# Substitutions in a nanobody designed against a head decoration protein

The target was a head decoration protein from Actinomycetes.

Target sequence: MTDIGVYETQFQSENLAWDLSSPGVPFTDGGTLDVSLFTQAQHFAKGYIPAGTVLGKKTSTGLLGPYLNTASDGRETAVGILRASVHVIQPNGTQKAKVGCALLKAFAVISVSKLPFTSATAAAGGYIDTAGQADLPTIFFAA

Starting nanobody (VHH), numbered sequentially along the chain: DVQLVESGGGLVQPGGSLRLSCAASESIASFKKMAWYRQGPGEQRELVAVIADSGKAAYADSVKGRFTISRDNAKNMVYLLMSNLRPEDTAVYYCNRNYKEPWGQGTQVTVSS

The two are predicted to dock like this:
């Protein structure tokens, strides 16, 4: 008998505490992040954009950036929530320009209090607000 | 520019109800979101309620269960039904599509004992 499984679980977990959904129920889709729309200090200070980041789509490019209700480039409409953290700083210290991602689009249950960003921590967006909740009609937001 | 005219405000006692109306100069059917904001004395405007073109509504925590937003695309109207009003709901209420200029004049709601 070994306890190897305990150690593997501790090292392999993505922090998805904000995702309260039943496994396999949410609709997940692919997209491409435009990293230039994010702010290193607010969104990827640790070298990655965390799972739970709320995404909007820049209309002119079709690329994803942080949702911000006061934007005017299309990102004022929330289109999904980043499903898995995305590394955007390469080992040599350079920033990627664009990165593929997965986002939750429908049939998810989200804990707002456990999301990675708030308006206080990320004024440039990527947090959920009342207006963003209305943009995602098939996602349920719980406290 | 879309012209927005708010009405239905007034003086009401705590626990009372009011229905605010917003008339738009253009068809609101094309607007992704319509919202009510409020601004108290010396405060910034804050979102109170929003309704998307899908019909999904969302509310600030301070008004959940007491306020109801609705839209009537045929009449070009947005409504805010406010019930169980409290003194802290006292503010000028504004209708807007996305926190954008120009704002209407707003309608004053005063909740006073």
């Amino acid at each position: 008998m070994t306890d190897i499984g305990v150690y593997e679980t501790q090292f392999q977990s993505e922090n998805l505490a904000w995702d309260l959904s039943s496994p396999g129920v949410p609709f997940t889709d692919g997209g491409t992040l435009d990293v230039s729309l994010f702010t290193q200090a607010q969104h990827f200070a640790k070298g990655y954009i965390p799972a739970g980041t709320v995404l909007g789509k820049k209309t002119s490019t079709g690329l994803l950036g942080p949702y911000l209700n006061t934007a005017s480039d299309g990102r004022e409409t929330a289109v999904g929530i980043l499903r898995a953290s995305v590394h955007v700083i390469q080992p040599n210290g350079t920033q990627k320009a664009k990165v593929g991602c997965a986002l939750l689009k429908a049939f998810a249950v989200i804990s707002v209090s456990k999301l990675p960003f708030t308006s206080a921590t990320a004024a440039a967006g990527g947090y959920i607000d009342t207006a963003g909740q209305a943009d995602l009609p098939t996602i349920f937001f719980a406290a | 520019d879309v012209q927005l005219v708010e009405s239905g405000g007034g003086l009401v006692q705590p626990g009372g109800s009011l229905r605010l109306s917003c008339a738009a100069s253009e068809s609101i059917a094309s607007f992704k979101k319509m919202a009510w904001y409020r601004q108290g004395p010396g405060e910034q405007r804050e979102l109170v309620a929003v309704i998307a073109d899908s019909g999904k509504a969302a509310y600030a925590d301070s008004v959940k269960g007491r306020f109801t937003i609705s839209r009537d695309n045929a009449k070009n109207m947005v409504y805010l039904l406010m019930s169980n009003l409290r003194p802290e709901d006292t503010a000028v209420y504004y209708c807007n599509r996305n926190y954008k200029e120009p704002w209407g004049q707003g309608t004053q709601v005063t909740v006073s004992s």

All structures and binding outcomes described here were computational predictions, and none was measured experimentally.

## Round 1: Val50Ile+Tyr59Phe

The CDR2 substitutions Val50Ile+Tyr59Phe were predicted to be neutral relative to the starting design. Binder Val50 lay against Thr130, Ala131 and Ala134 on a target helix, and the larger isoleucine kept Thr130 and Ala131 but lost Ala134. Binder residue 59 only grazed target Thr130, with or without its hydroxyl. The starting design remained the incumbent.

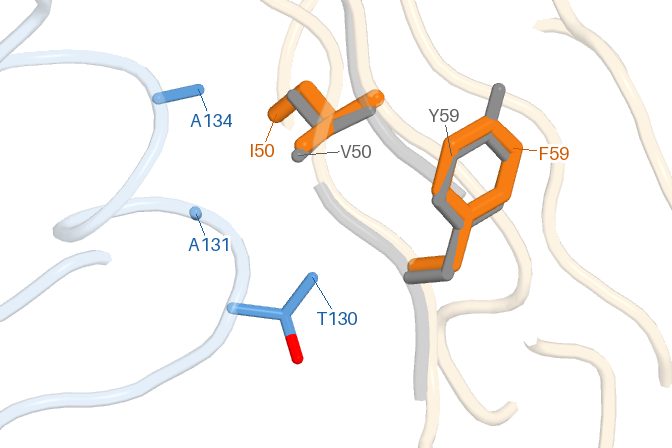
Val50Ile+Tyr59Phe beside target Thr130, Ala131 and Ala134, with old side chains in gray, new ones in orange and target residues in blue. Each close-up shows one of several predicted models, with close polar atoms joined by dashes; the discussion ignores those that don't recur across predictions.

## Round 2: Ser54Trp+Lys100Glu

Ser54Trp+Lys100Glu was predicted to be strongly deleterious. Both binder positions were peripheral: Ser54 in CDR2 brushed target Ala134 and Pro137, and Lys100 in CDR3 brushed target Ala71 and Ser72. The variant could not be placed reliably on the target. Either the bulky indole or the charge reversal may have been responsible.

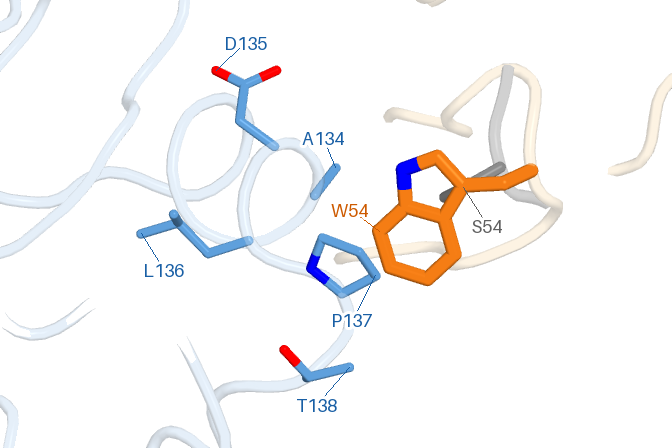
Ser54Trp overlaid on the incumbent's pose, with target Ala134 through Thr138.

## Round 3: Ser54Glu+Asn98His

For Ser54Glu+Asn98His, the predicted effect was strongly deleterious. Asn98 in CDR3 had made glancing contact with target Asn69, Ala71 and Glu76, and the variant had no dependable binding mode. Glutamate at binder position 54 added length and charge beside nonpolar target Ala134 and Pro137, while histidine put a ring in place of a compact amide. Either could have fitted poorly.

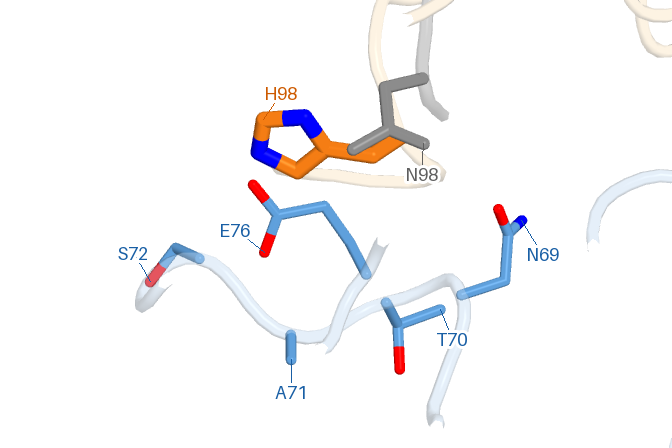
Asn98His with target Asn69, Thr70, Ala71, Ser72 and Glu76.

## Round 4: Lys33Tyr

Lys33Tyr, in CDR1, was predicted to be strongly deleterious. The binder's lysine had formed a salt bridge with target Asp135, hydrogen-bonded to Asn69 and the Glu76 backbone, and rested against Ala131 and Asp135. It thus linked the target's helix to a neighboring loop. No reliable complex emerged with tyrosine, probably because an uncharged ring could not replace the ammonium group in this network.

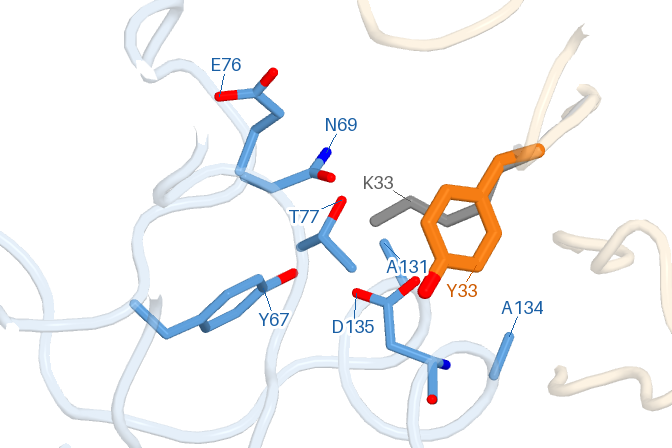
Lys33Tyr overlaid on the incumbent's pose, with target residues including Asn69, Glu76, Ala131 and Asp135.

## Round 5: Lys56Glu+Tyr59Phe

Together, Lys56Glu+Tyr59Phe were predicted to be strongly deleterious. Lys56 in CDR2 had hydrogen-bonded to the target backbone at Gln133, Leu136 and Ile139 while lying along Ala134 and Pro137. The variant's placement was uncertain. Glutamate was the likelier cause, since a carboxylate cannot donate hydrogen bonds to backbone carbonyls and Tyr59Phe had been part of a neutral pair in round 1.

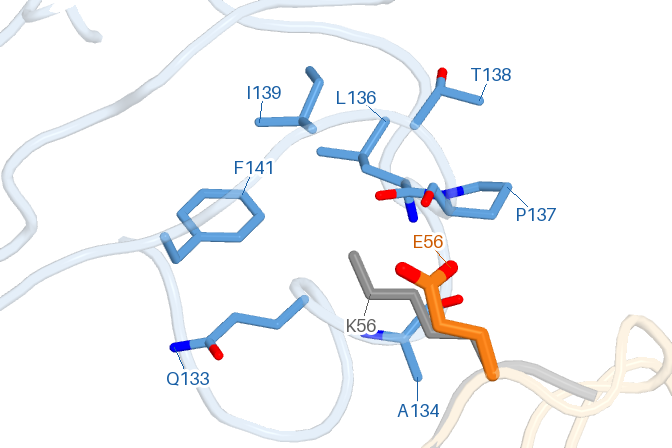
Lys56Glu superimposed on the incumbent's pose, with target residues including Gln133, Leu136, Pro137 and Ile139.

## Round 6: Ser54Gly

On its own, Ser54Gly was predicted to be deleterious. The binder's serine had only skimmed target Ala134 and Pro137, yet its replacement left no well-defined complex. Such light contacts did not explain the result. Glycine may have made the CDR2 turn more flexible and so loosened the positioning of nearby Lys56.

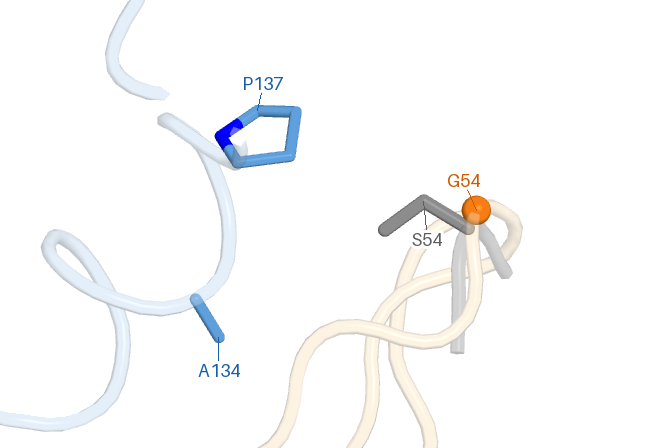
Ser54Gly beside target Ala134 and Pro137.

## Round 7: Ala58Val+Tyr99Asn

Ala58Val+Tyr99Asn was predicted to be beneficial, and both substitutions were carried forward in a new incumbent. Ala58 in CDR2 had contacted target Thr130 and Ala134, and valine extended this to Gln133, although binder Val50 lost its contact with target Ala131. Residue 99 in CDR3 merely brushed target Thr70 before and after. Fuller coverage of the helix by valine was a plausible explanation, but this round did not separate the two substitutions.

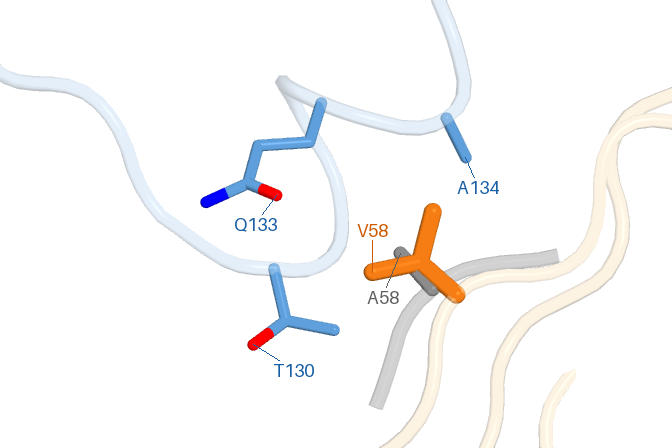
Ala58Val with target Thr130, Gln133 and Ala134.

## Round 8: Ala29Ser+Ser30Gly

Against the new incumbent, Ala29Ser+Ser30Gly was predicted to be neutral and was not retained. Neither CDR1 position made persistent contact with the target in either design, consistent with small changes outside the interface having little effect.

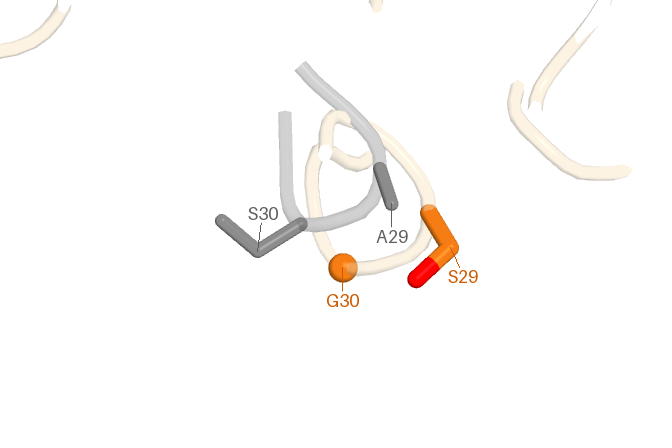
Ala29Ser+Ser30Gly, with no target residue near enough to be drawn.

## Round 9: Lys56Arg

The prediction for Lys56Arg was strongly deleterious. Arginine preserved the positive charge, but the variant could not be positioned with confidence. The binder's lysine had presented a compact ammonium group to the backbone of target Gln133, Leu136 and Ile139, where a broad, flat guanidinium group presumably did not fit. The site appeared to depend on shape as well as charge.

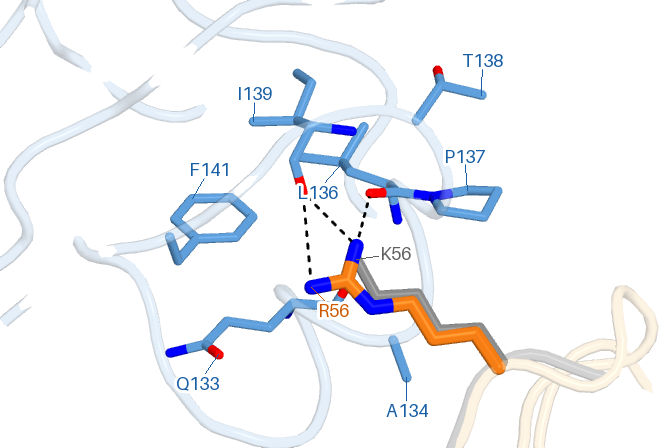
Lys56Arg with target residues including Gln133, Ala134, Leu136 and Ile139.

## Round 10: Val50His

Val50His was predicted to be strongly deleterious. In the incumbent, binder Val50 sat against target Thr130 and Ala134, whereas histidine gave no trustworthy arrangement of the two chains. Given that isoleucine had been tolerated in round 1, this face of the helix seemed to suit an aliphatic side chain better than a polar ring.

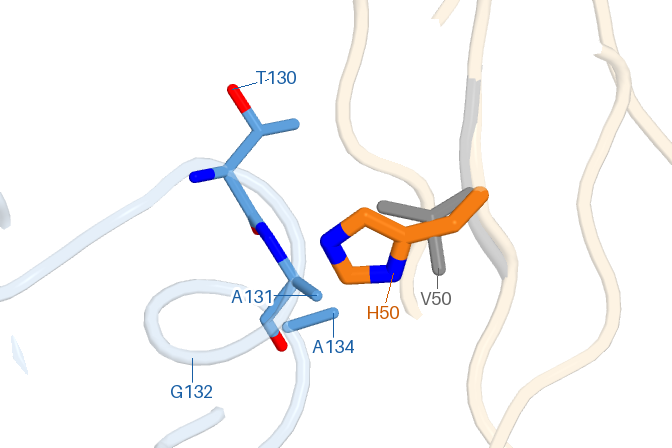
Val50His overlaid on the incumbent's pose, with target Thr130, Ala131, Gly132 and Ala134.

## Round 11: Ala29Ser

Ala29Ser alone had a neutral predicted effect, and the incumbent was kept. Neither alanine nor serine at this CDR1 position engaged the target consistently. As in round 8, the added hydroxyl apparently had no partner across the interface.

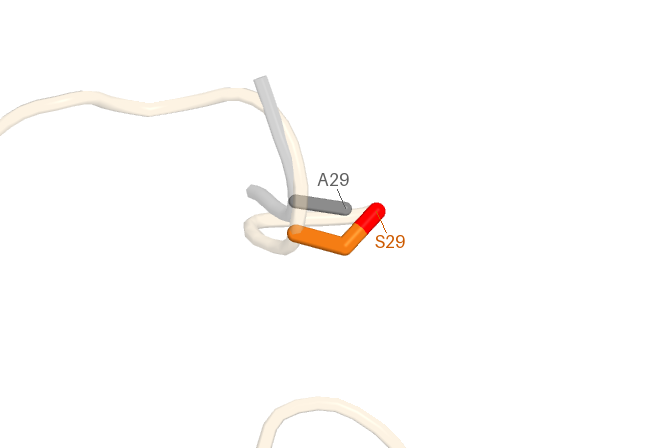
Ala29Ser, with no target residue within drawing distance.

## Round 12: Ser54Thr+Asn98Gly

The pair Ser54Thr+Asn98Gly was predicted to be strongly deleterious. Both binder residues were more engaged in the incumbent than at the start: Ser54 now lay against target Pro137, and Asn98 hydrogen-bonded to target Asn69. The variant lacked a reliable pose. Glycine removed the amide side chain and threonine added a branch near the proline, and either change could have contributed.

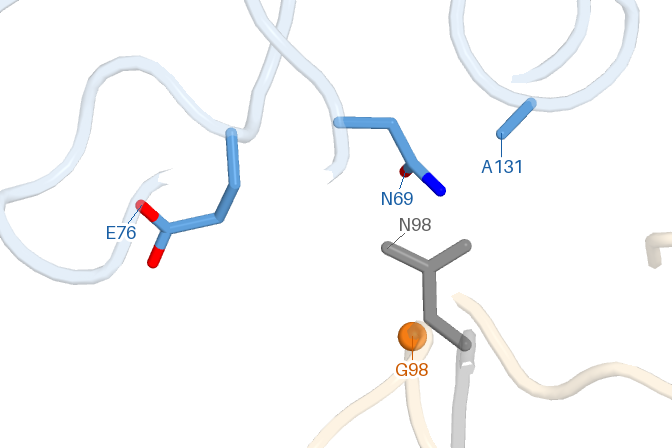
Asn98Gly with target Asn69, Glu76 and Ala131.

## Round 13: Lys33Phe

A strongly deleterious effect was predicted for Lys33Phe. The phenyl ring could supply neither the salt bridge to target Asp135 nor the hydrogen bonds to Asn69 and the Glu76 backbone, and no convincing complex was obtained. As with tyrosine, aromatic bulk seemed a poor match for this polar site.

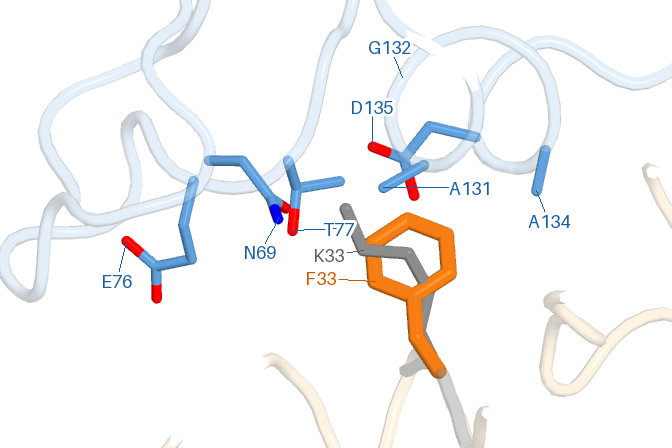
Lys33Phe superimposed on the incumbent's pose, with target residues including Asn69, Glu76, Ala131 and Asp135.

## Round 14: Lys33Arg+Val58Ile

Lys33Arg+Val58Ile was predicted to be strongly deleterious. The binding mode became uncertain, so the new contacts could not be assessed. Arginine could in principle pair with target Asp135, but may not have matched the lysine's geometry toward Asn69 and Glu76. Alternatively, isoleucine may have crowded target Thr130, Gln133 and Ala134, where valine had fitted.

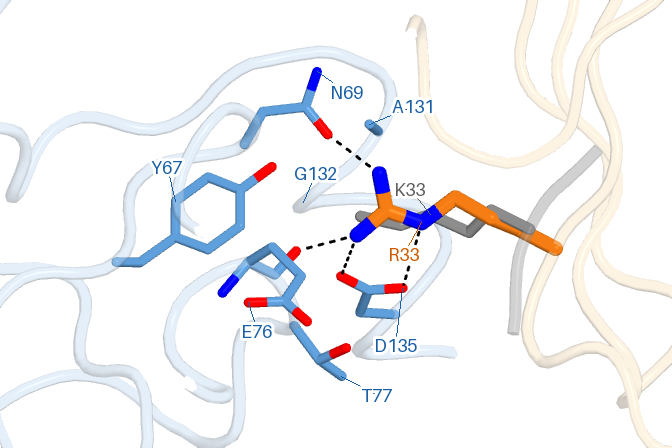
Lys33Arg with target residues including Tyr67, Asn69, Glu76 and Asp135.

## Round 15: Lys32Arg+Ser54Thr

In combination, Lys32Arg+Ser54Thr were predicted to be strongly deleterious. Lys32 in CDR1 had only grazed target Thr77, and arginine made fuller contact with it. Binder Thr54 lay against target Pro137 as serine had. These contacts did not account for the decline. Ser54Thr was shared with round 12, which cast suspicion on it, but neither round tested it alone.

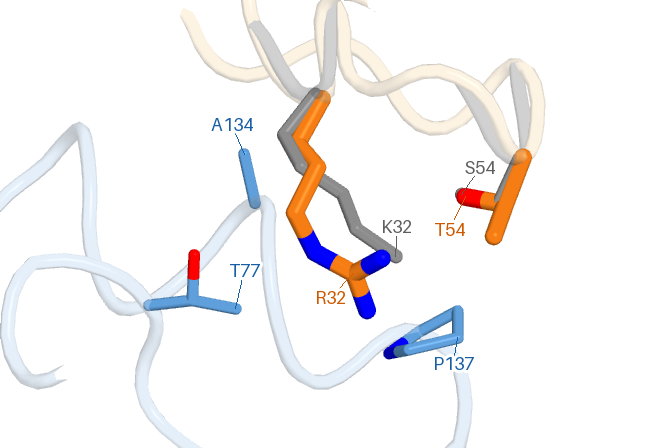
Lys32Arg+Ser54Thr with target Thr77, Ala134 and Pro137.

## Round 16: Lys33Ile

With Lys33Ile, the predicted outcome was strongly deleterious. The shorter, branched hydrocarbon had no polar group to offer target Asn69, Glu76 or Asp135, and the variant could not be reliably placed. Since aliphatic and aromatic replacements fared alike, loss of the lysine's charged tip was a likelier common cause than ring size.

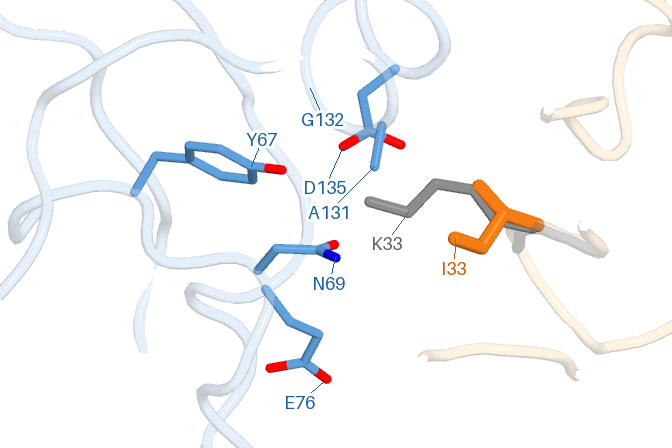
Lys33Ile overlaid on the incumbent's pose, with target residues including Asn69, Glu76, Ala131 and Asp135.

## Round 17: Tyr59Ser

Tyr59Ser was predicted to be beneficial and joined Ala58Val+Tyr99Asn in the incumbent. The binder's tyrosine had made no persistent target contact, and serine only brushed target Thr130. Elsewhere, binder Val50 regained its contact with target Ala131. The benefit may therefore have been indirect, with the smaller side chain allowing CDR2 to settle differently against the helix.

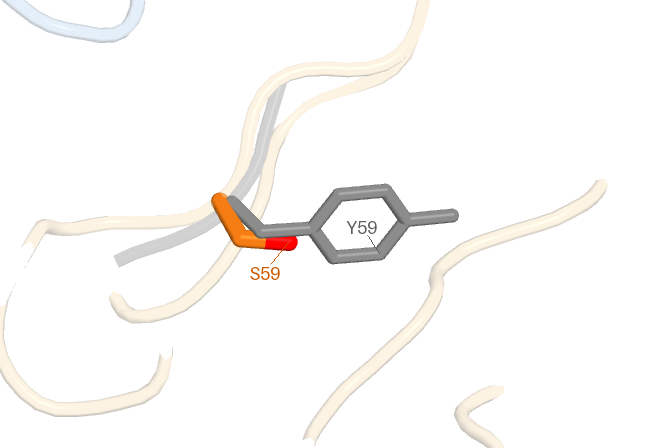
Tyr59Ser, with no target residue close enough to be shown.

## Round 18: Val58Ala

The reversion Val58Ala was predicted to be deleterious, so valine was retained. Binder Val58 had covered target Thr130, Gln133 and Ala134, whereas alanine reached only Thr130. This round isolated position 58 and supported the inference that valine had contributed to the gain in round 7, although the effect of Tyr99Asn remained unresolved.

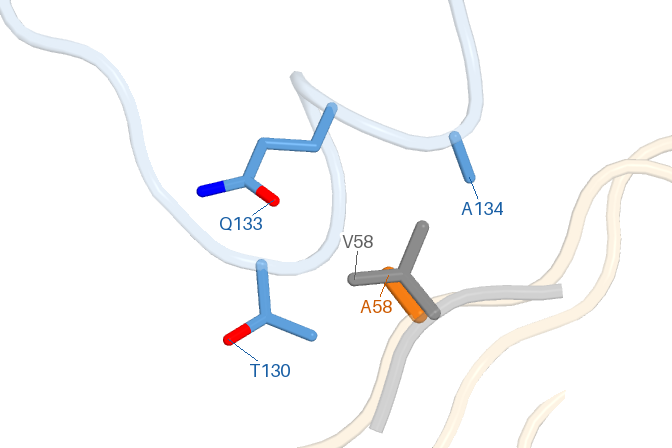
Val58Ala with target Thr130, Gln133 and Ala134.

## Final design: Ala58Val+Tyr59Ser+Tyr99Asn

The best design was the incumbent from round 17. Together, its three substitutions were predicted to be strongly beneficial relative to the starting nanobody, and its interface was modelled with moderate confidence.

Final sequence: DVQLVESGGGLVQPGGSLRLSCAASESIASFKKMAWYRQGPGEQRELVAVIADSGKAVSADSVKGRFTISRDNAKNMVYLLMSNLRPEDTAVYYCNRNNKEPWGQGTQVTVSS

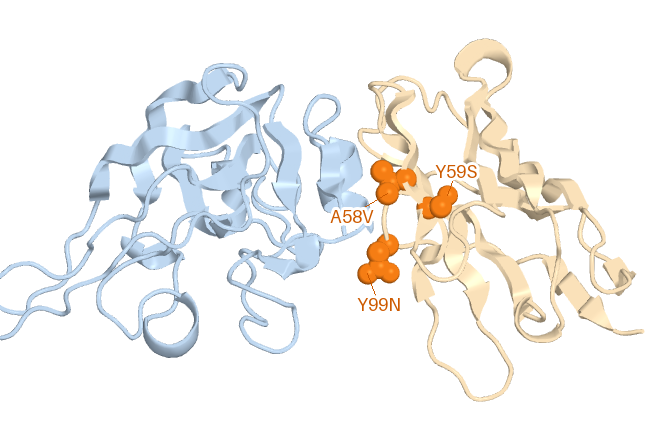
The whole final complex, with the target in pale blue, the binder in pale orange and the side chains of Ala58Val+Tyr59Ser+Tyr99Asn as orange spheres.

## What the predictions favored against this target

The predictions favored a binder that covered the target's helical stretch from Thr130 to Asp135 and reached the adjacent loops with two lysines. Binder Lys33 connected target Asp135 with Asn69 and the Glu76 backbone, while binder Lys56 engaged the target backbone at Gln133, Leu136 and Ile139. Every variant that replaced either lysine was predicted to be strongly deleterious. This included arginine, tested alone at position 56 and only alongside Val58Ile at position 33.

Against the helix, the favored surface was aliphatic and consisted of binder Leu47, Val50, Ala52 and Val58. Valine was preferred to alanine at position 58, and position 50 tolerated isoleucine within a pair but did not tolerate histidine. Leu47 and Ala52 were never varied. Beside this patch, serine was preferred to tyrosine at binder position 59.

At the rim, the predictions favored keeping binder Ser54 against target Pro137 and binder Asn98 next to target Asn69, although Ser54Gly was the only substitution at these positions tested alone. Small changes at binder positions 29 and 30 made little difference. The changes to avoid, on these predictions, were replacing either anchoring lysine, placing a polar ring at position 50, and exchanging Ser54 for glycine or, less certainly, for a larger residue.